A nanobody against an FMN-binding protein related to pyridoxamine 5'-phosphate oxidase

The surface covered by this nanobody was built from helices, neighbouring strands and a short loop, and it mixed hydrophobic side chains with charged ones. It belonged to a pyridoxamine 5'-phosphate oxidase-related, FMN-binding protein from the Terrabacteria group, possibly a single domain of it. Nothing here was measured: all structures and effects on binding were predicted.

The target sequence was: MDLEEAVAVVRQQHRAVLSTLRADGTPQMSPVLATTDDAGHVTVSTSEKSAKVRNLRRDPRAWLCVLPDEFFGRWVQVEGDVEIVELPDAMPLLEEYFRSISGEHDDWEQYRAAMRDEGRVLLRVTPTRAVSAPTG

The starting nanobody was: QVQLQESGGGLVQAGGSLRLSCAASGNIDHLFGIGWYRQAPGKEREFVAAITRRGGTNYADSVKGRFTISRDNAKNTVYLQMNSLKPEDTAVYYCASADFEYWGQGTQVTVSS

Residues are numbered sequentially along each chain, without an antibody numbering scheme. At the start, binder H30 and F32 in CDR1 lay against the target's helical region, CDR2 reached target S102, and binder D99 and E101 in CDR3 paired with target R120 and K52. Each mutant was built on the best design so far, the current lead, and compared with it.

With R53S/D99M in place, the target was predicted to be engaged about as well as by the starting design, which remained the lead. In CDR2, serine gave up arginine's contact with target F98 and its hydrogen bonds to S102. In CDR3, methionine traded the salt bridge to target R120 for contact with P31 and V32. New hydrophobic contact may have offset the polar losses.

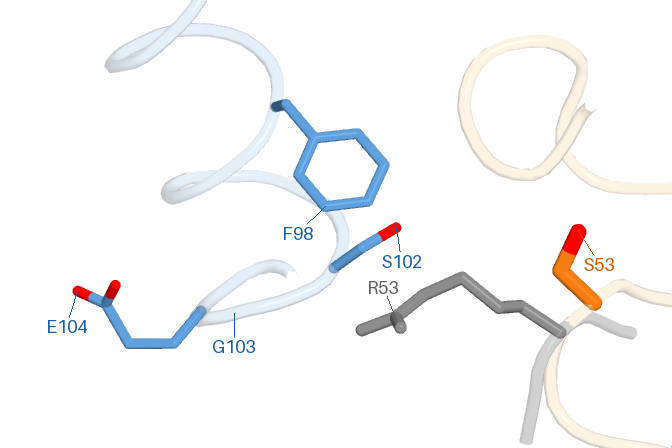
R53S beside target F98, S102, G103 and E104, with the old side chain gray, the new one orange and target residues blue. Dashes in these pictures mark polar contacts in a single prediction; some don't hold up in repeat predictions, and the text doesn't count them.

When I28T/H30F was introduced into CDR1, the modelled complex was tighter, and both edits were carried forward. Neither residue at position 28 touched the target steadily. Phenylalanine lost histidine's hydrogen bond to target E118, but kept the contacts with Y111, A114, M115 and E118 and added R120. A larger, nonpolar ring plausibly suited this partly hydrophobic site, although the two edits were not tested apart.

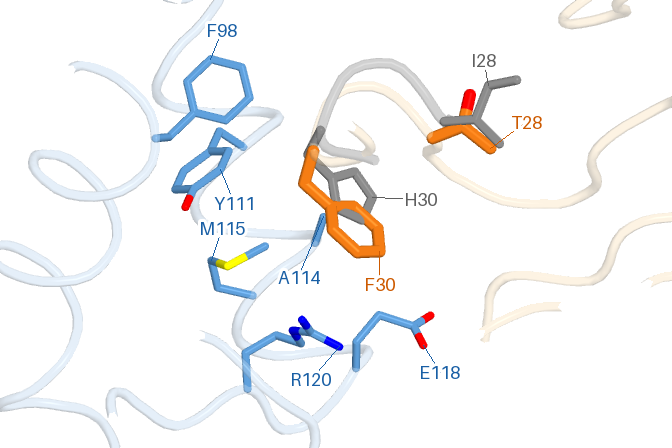
H30F and I28T, with target F98, Y111, A114, M115, E118 and R120.

The predicted effect of F30L/E101Y on binding, judged against the current lead, was a large reduction. No reliable bound arrangement emerged, so only the old contacts offered clues. Leucine replaced the newly installed ring, while tyrosine removed a carboxylate that had hydrogen-bonded to target T46 and paired with K52 and R120. Either loss could have been responsible.

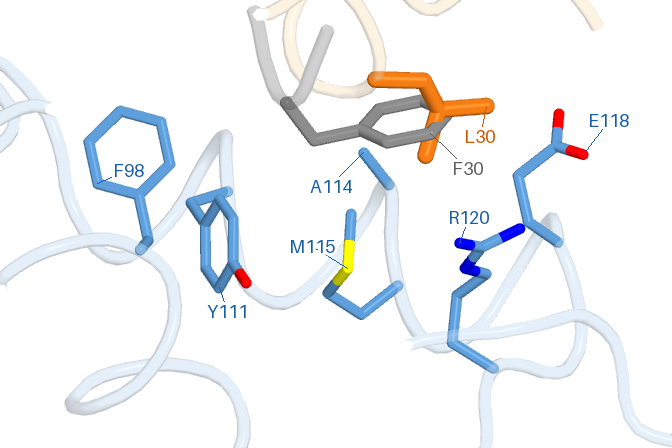
F30L among target F98, Y111, A114, M115, E118 and R120.

With F30L/D99M in place, the target was expected to be engaged far worse than by the current lead, and the binder's placement was again uncertain. Since D99M had appeared earlier without net harm, suspicion fell on leucine, which is hydrophobic but lacks a broad, flat face. That earlier mutant had a different background, however.

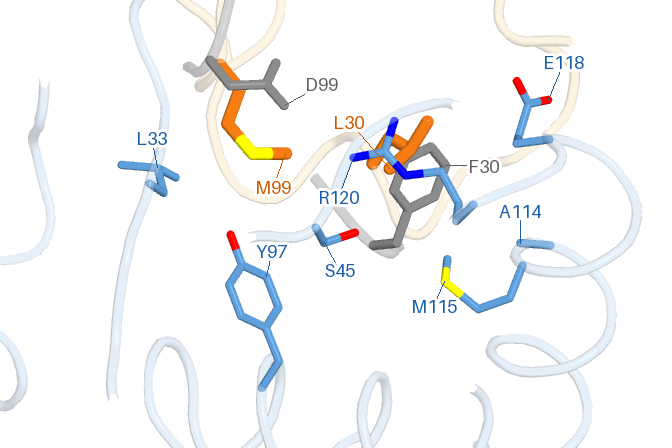
F30L/D99M laid onto the earlier design's pose, near target L33, S45, Y97, M115, E118 and R120.

When F30M/R54Y was introduced, the computed complex was much weaker, with no trustworthy geometry. Binder R54 in CDR2 had only grazed target S102 and G103, so it had little contact to lose. Flexible methionine may have been a poor substitute for the rigid ring, though the bulk of the new tyrosine could also have interfered.

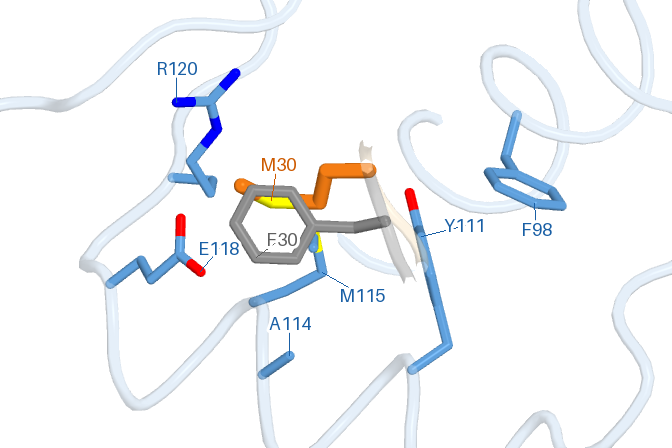
F30M with target F98, Y111, A114, M115, E118 and R120.

The modelled effect of F32L/F100A on binding was a large improvement, and this mutant became the current lead. In CDR1, leucine kept the contacts with target L33, Y97, F98 and I101, losing only S102. In CDR3, alanine merely brushed target P31, where phenylalanine had rested. The contacts alone did not explain the gain. Smaller side chains may have let the loops settle more comfortably, but neither edit could be credited separately.

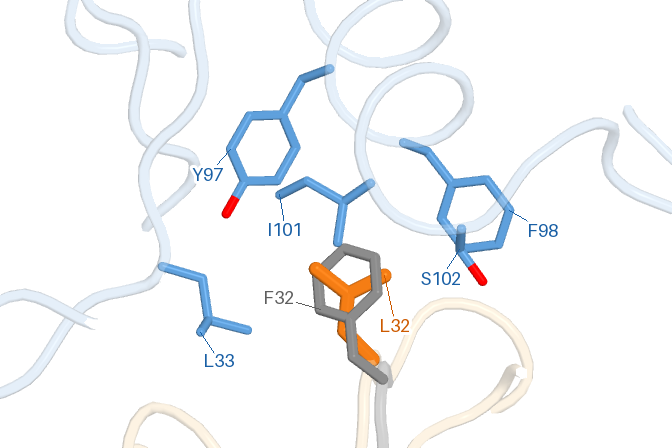
F32L with target L33, Y97, F98, I101 and S102.

With F30N/D99V in place, the target was predicted to be engaged far worse than by the current lead. The model could not place the binder with confidence. Asparagine put a small polar amide where the ring had met target Y111 and M115, and valine could not form a salt bridge with R120, so hydrophobic contact and charge pairing were probably both sacrificed.

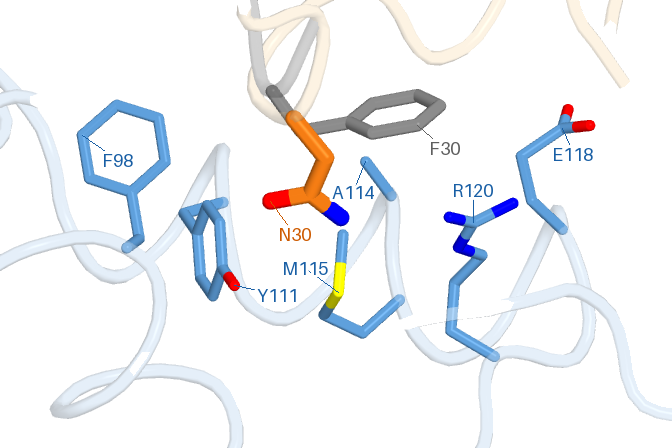
F30N laid onto the earlier design's pose, near target Y111, A114, M115, E118 and R120.

When R53Y/A98I was introduced, the predicted complex was weaker. Tyrosine kept the contact with target F98, reached S102 and hydrogen-bonded to D106. In CDR3, isoleucine pressed against target L33, which alanine had only skimmed, and binder R54 gained a hydrogen bond to the backbone of target E104. These additions left the decline unexplained, a reminder that more contact need not mean a better fit.

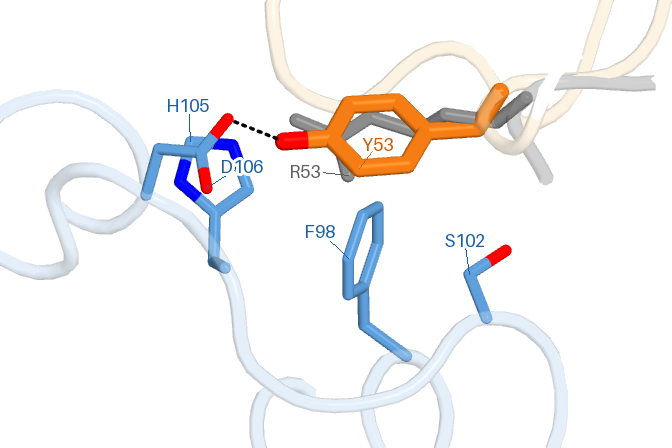
R53Y with target F98, S102, H105 and D106.

The computed effect of L32M/R53K on binding was a large reduction. Methionine touched the same target residues as leucine, namely L33, Y97, F98 and I101, while lysine kept F98 and added S102. No lost contact accounted for the result. Branched leucine may have fitted the cluster better than a flexible chain, but the lysine could equally have been the cause.

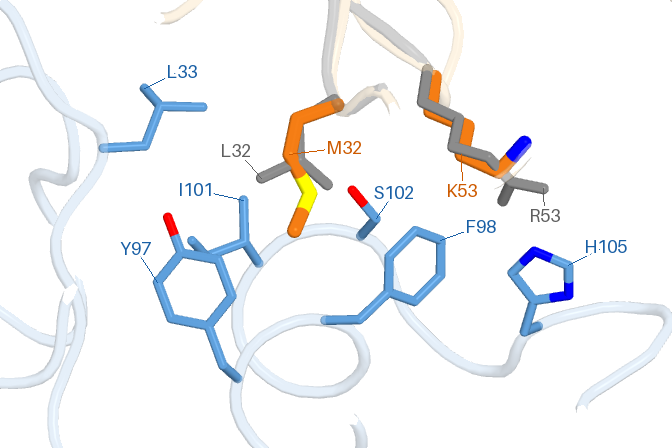
L32M and R53K with target L33, Y97, F98, I101, S102 and H105.

With D99N/E101K in place, the target was expected to be engaged far worse than by the current lead, and no dependable complex was found. Both CDR3 acids had paired with target R120, and binder E101 had also bound K52, T46 and the backbone of S47. Neutralising one acid and reversing the other's charge likely turned attraction into repulsion.

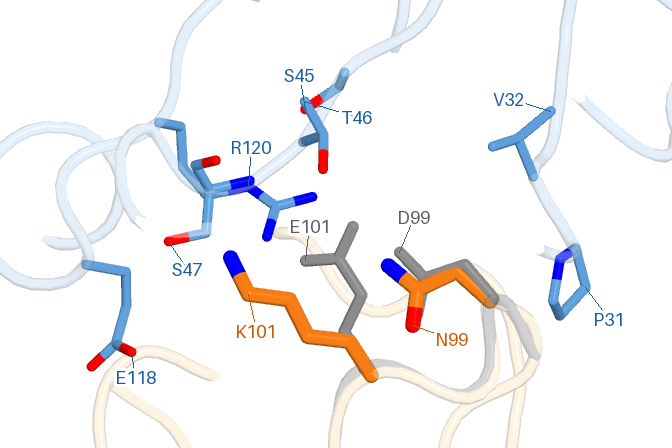
D99N/E101K laid onto the earlier design's pose, near target S45, T46, S47, E118 and R120.

When N27Q/R53L was introduced, the modelled complex was much weaker. In CDR1, asparagine had hydrogen-bonded to both the side chain and backbone of target Q110. Glutamine, one carbon longer, left Q110, lay against A113 and A114, and bonded to the A114 backbone instead. Leucine preserved the contact with target F98. The shifted amide was the more visible change, though losing arginine may also have mattered.

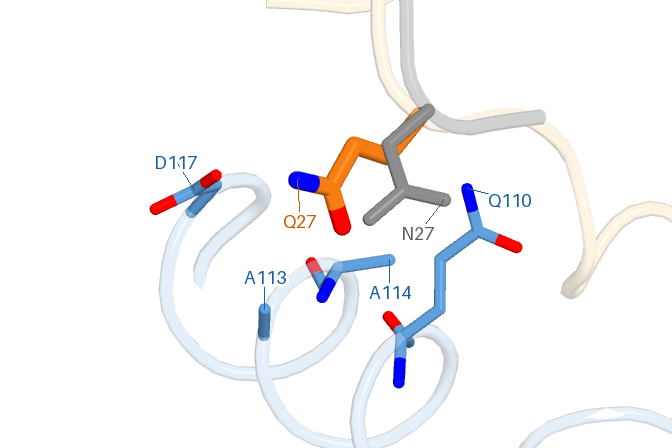
N27Q with target Q110, A113, A114 and D117.

The predicted effect of F30P/Y102H on binding was a large reduction, with the binding mode unresolved. Proline removed the aromatic ring and would have constrained the CDR1 backbone. In CDR3, the shorter histidine might not have reproduced tyrosine's hydrogen bond to target E118. Both edits thus affected residues that met the same glutamate.

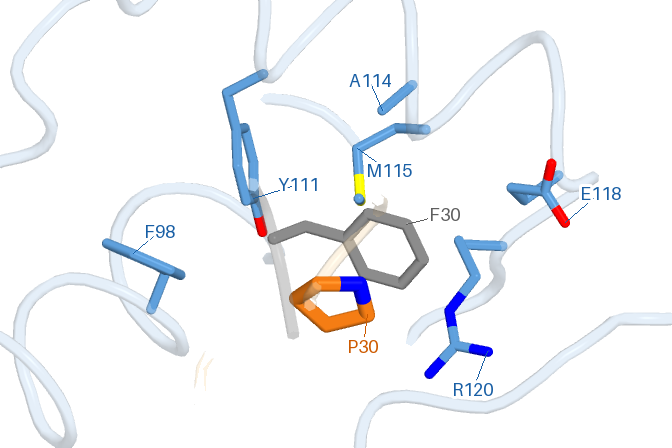
F30P laid onto the earlier design's pose, near target Y111, A114, M115, E118 and R120.

With L32F/E101R in place, the target was computed to be engaged far worse than by the current lead. No convincing placement remained. Phenylalanine at position 32 had been compatible with a bound complex in earlier designs, so the likelier culprit was arginine, which brought positive charge to a position facing target K52 and R120.

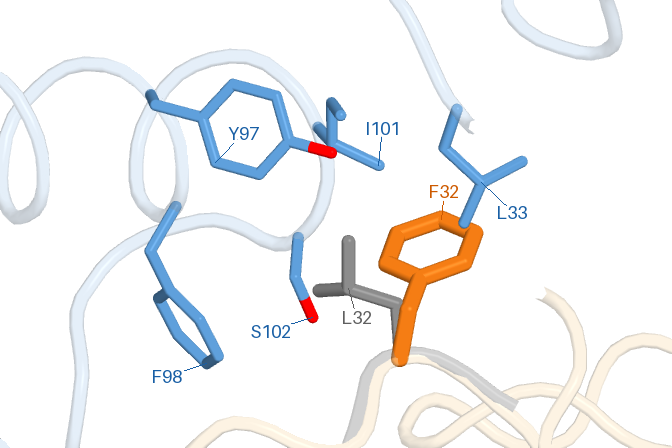
L32F laid onto the earlier design's pose, near target L33, Y97, F98, I101 and S102.

When D29S/N58D was introduced, the predicted complex was tighter, and both edits joined the current lead. In CDR1, serine kept the backbone hydrogen bond to target H105, while its other contact moved from H105 to Q110. It also removed a negative charge that, in the starting design, had sat near target D106. In CDR2, aspartate formed a salt bridge with target R15, where asparagine had made no lasting contact. Either change, or both, may have improved the charge match.

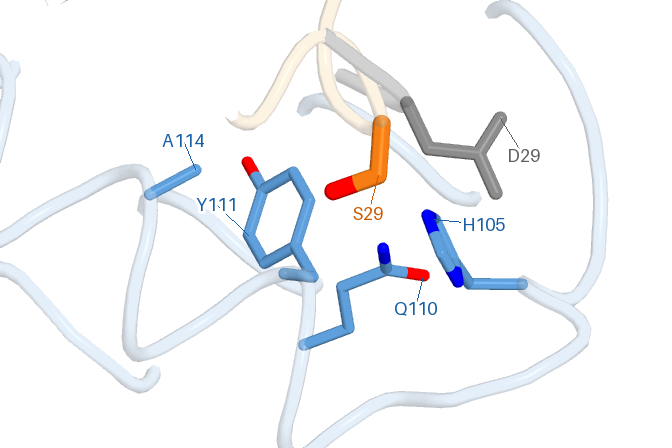
D29S with target H105, Q110, Y111 and A114.

The modelled effect of N27S/F30P on binding was a large reduction, and the binder found no well-defined position. Serine may have been too short to keep asparagine's hydrogen bond to the backbone of target Q110. Proline again displaced the ring, with the same result as alongside a different partner edit, which pointed towards position 30.

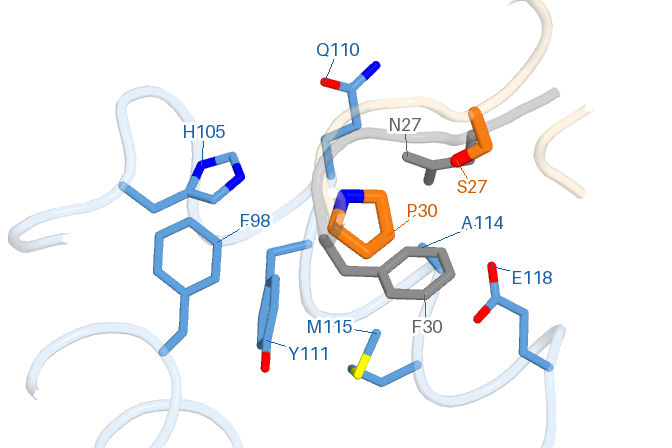
N27S/F30P with target F98, H105, Q110, Y111, A114, M115 and E118.

With L32S/A98V in place, the target was predicted to be engaged worse than by the current lead. Leucine had nestled among target L33, Y97, F98 and I101, whereas serine only grazed L33, I101 and S102. Valine, like alanine, hardly reached target L33. A small polar side chain probably left the hydrophobic cluster underfilled.

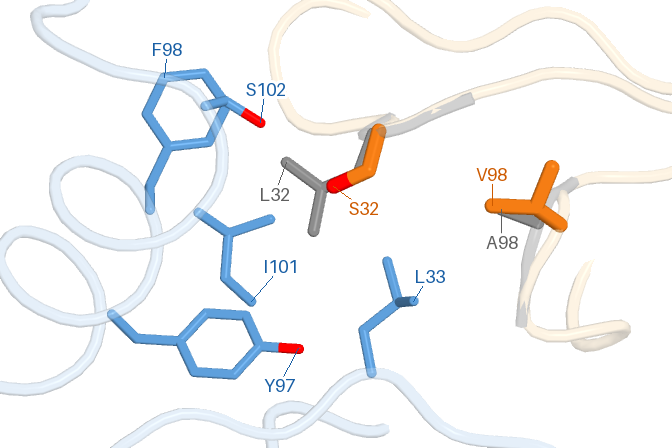
L32S/A98V with target L33, Y97, F98, I101 and S102.

When S29F/R54G was introduced, the computed complex was much weaker, and its arrangement was too uncertain to interpret. Phenylalanine may have crowded the space that serine occupied beside target H105 and Q110. Glycine removed an arginine that, in this lead, lay against target S102 and hydrogen-bonded to its backbone, and it may also have loosened CDR2.

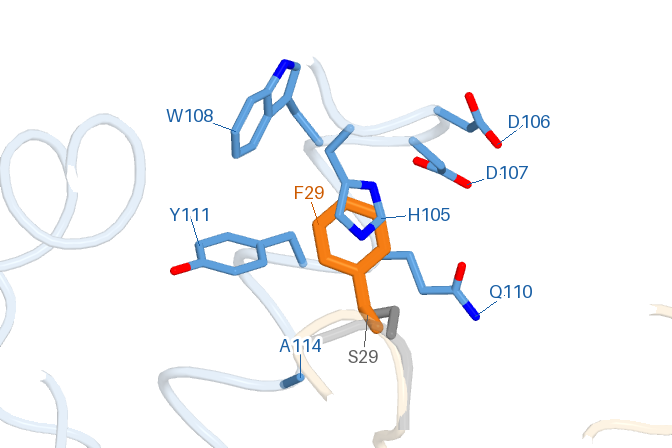
S29F laid onto the earlier design's pose, near target H105, D106, W108, Q110 and Y111.

The predicted effect of R54Q/E101P on binding was a large reduction. Glutamine preserved arginine's interactions with target S102, but proline lost all of glutamate's, to T46, S47, K52 and R120. The binder's N-terminal Q1 and V2 also let go of target D117 and E118. The missing carboxylate, perhaps with a distorted CDR3, was the likeliest explanation.

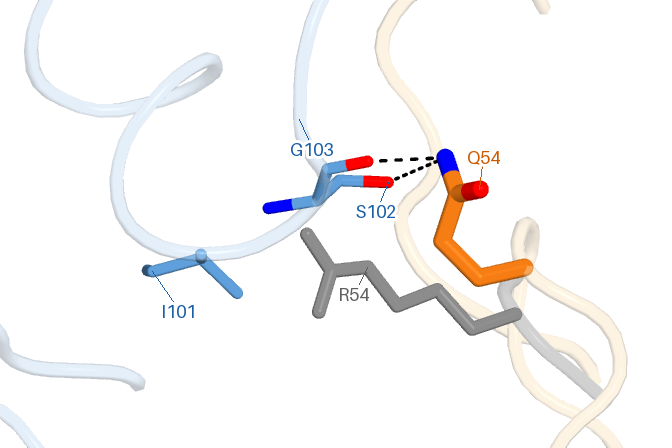
R54Q with target I101, S102 and G103.

The best design overall was therefore the D29S/N58D mutant, carrying I28T/D29S/H30F/F32L/N58D/F100A relative to the start. It was predicted to bind far better than the starting nanobody, although its modelled interface was only moderately confident.

Its sequence was: QVQLQESGGGLVQAGGSLRLSCAASGNTSFLLGIGWYRQAPGKEREFVAAITRRGGTDYADSVKGRFTISRDNAKNTVYLQMNSLKPEDTAVYYCASADAEYWGQGTQVTVSS

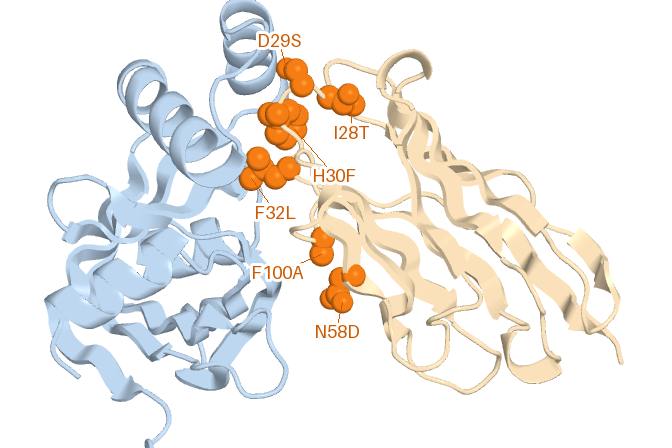
The whole final complex, with the target pale blue, the binder pale orange and side chains that differ from the start as orange spheres.

Because edits always came in pairs, the preferences at single positions remained inferences. The predictions favored two hydrophobic anchors in CDR1: phenylalanine at binder position 30, against target Y111, A114, M115, E118 and R120, and leucine at 32, among target L33, Y97, F98 and I101. They also favored acids facing the target's basic residues, above all glutamate at binder 101 for K52 and R120. Aspartate at 58 reached target R15, and aspartate at 99 paired with R120, though it had once been replaced without net loss.

Around those anchors, the predictions favored asparagine at binder 27 for target Q110, a small serine at 29 and alanine at 100, while retaining arginines at 53 and 54 beside target F98 and S102 and tyrosine at 102 for target E118. They argued against giving up the ring at 30, putting a small polar residue at 32, removing or reversing the charge at 101, and adding bulk merely to make more contact.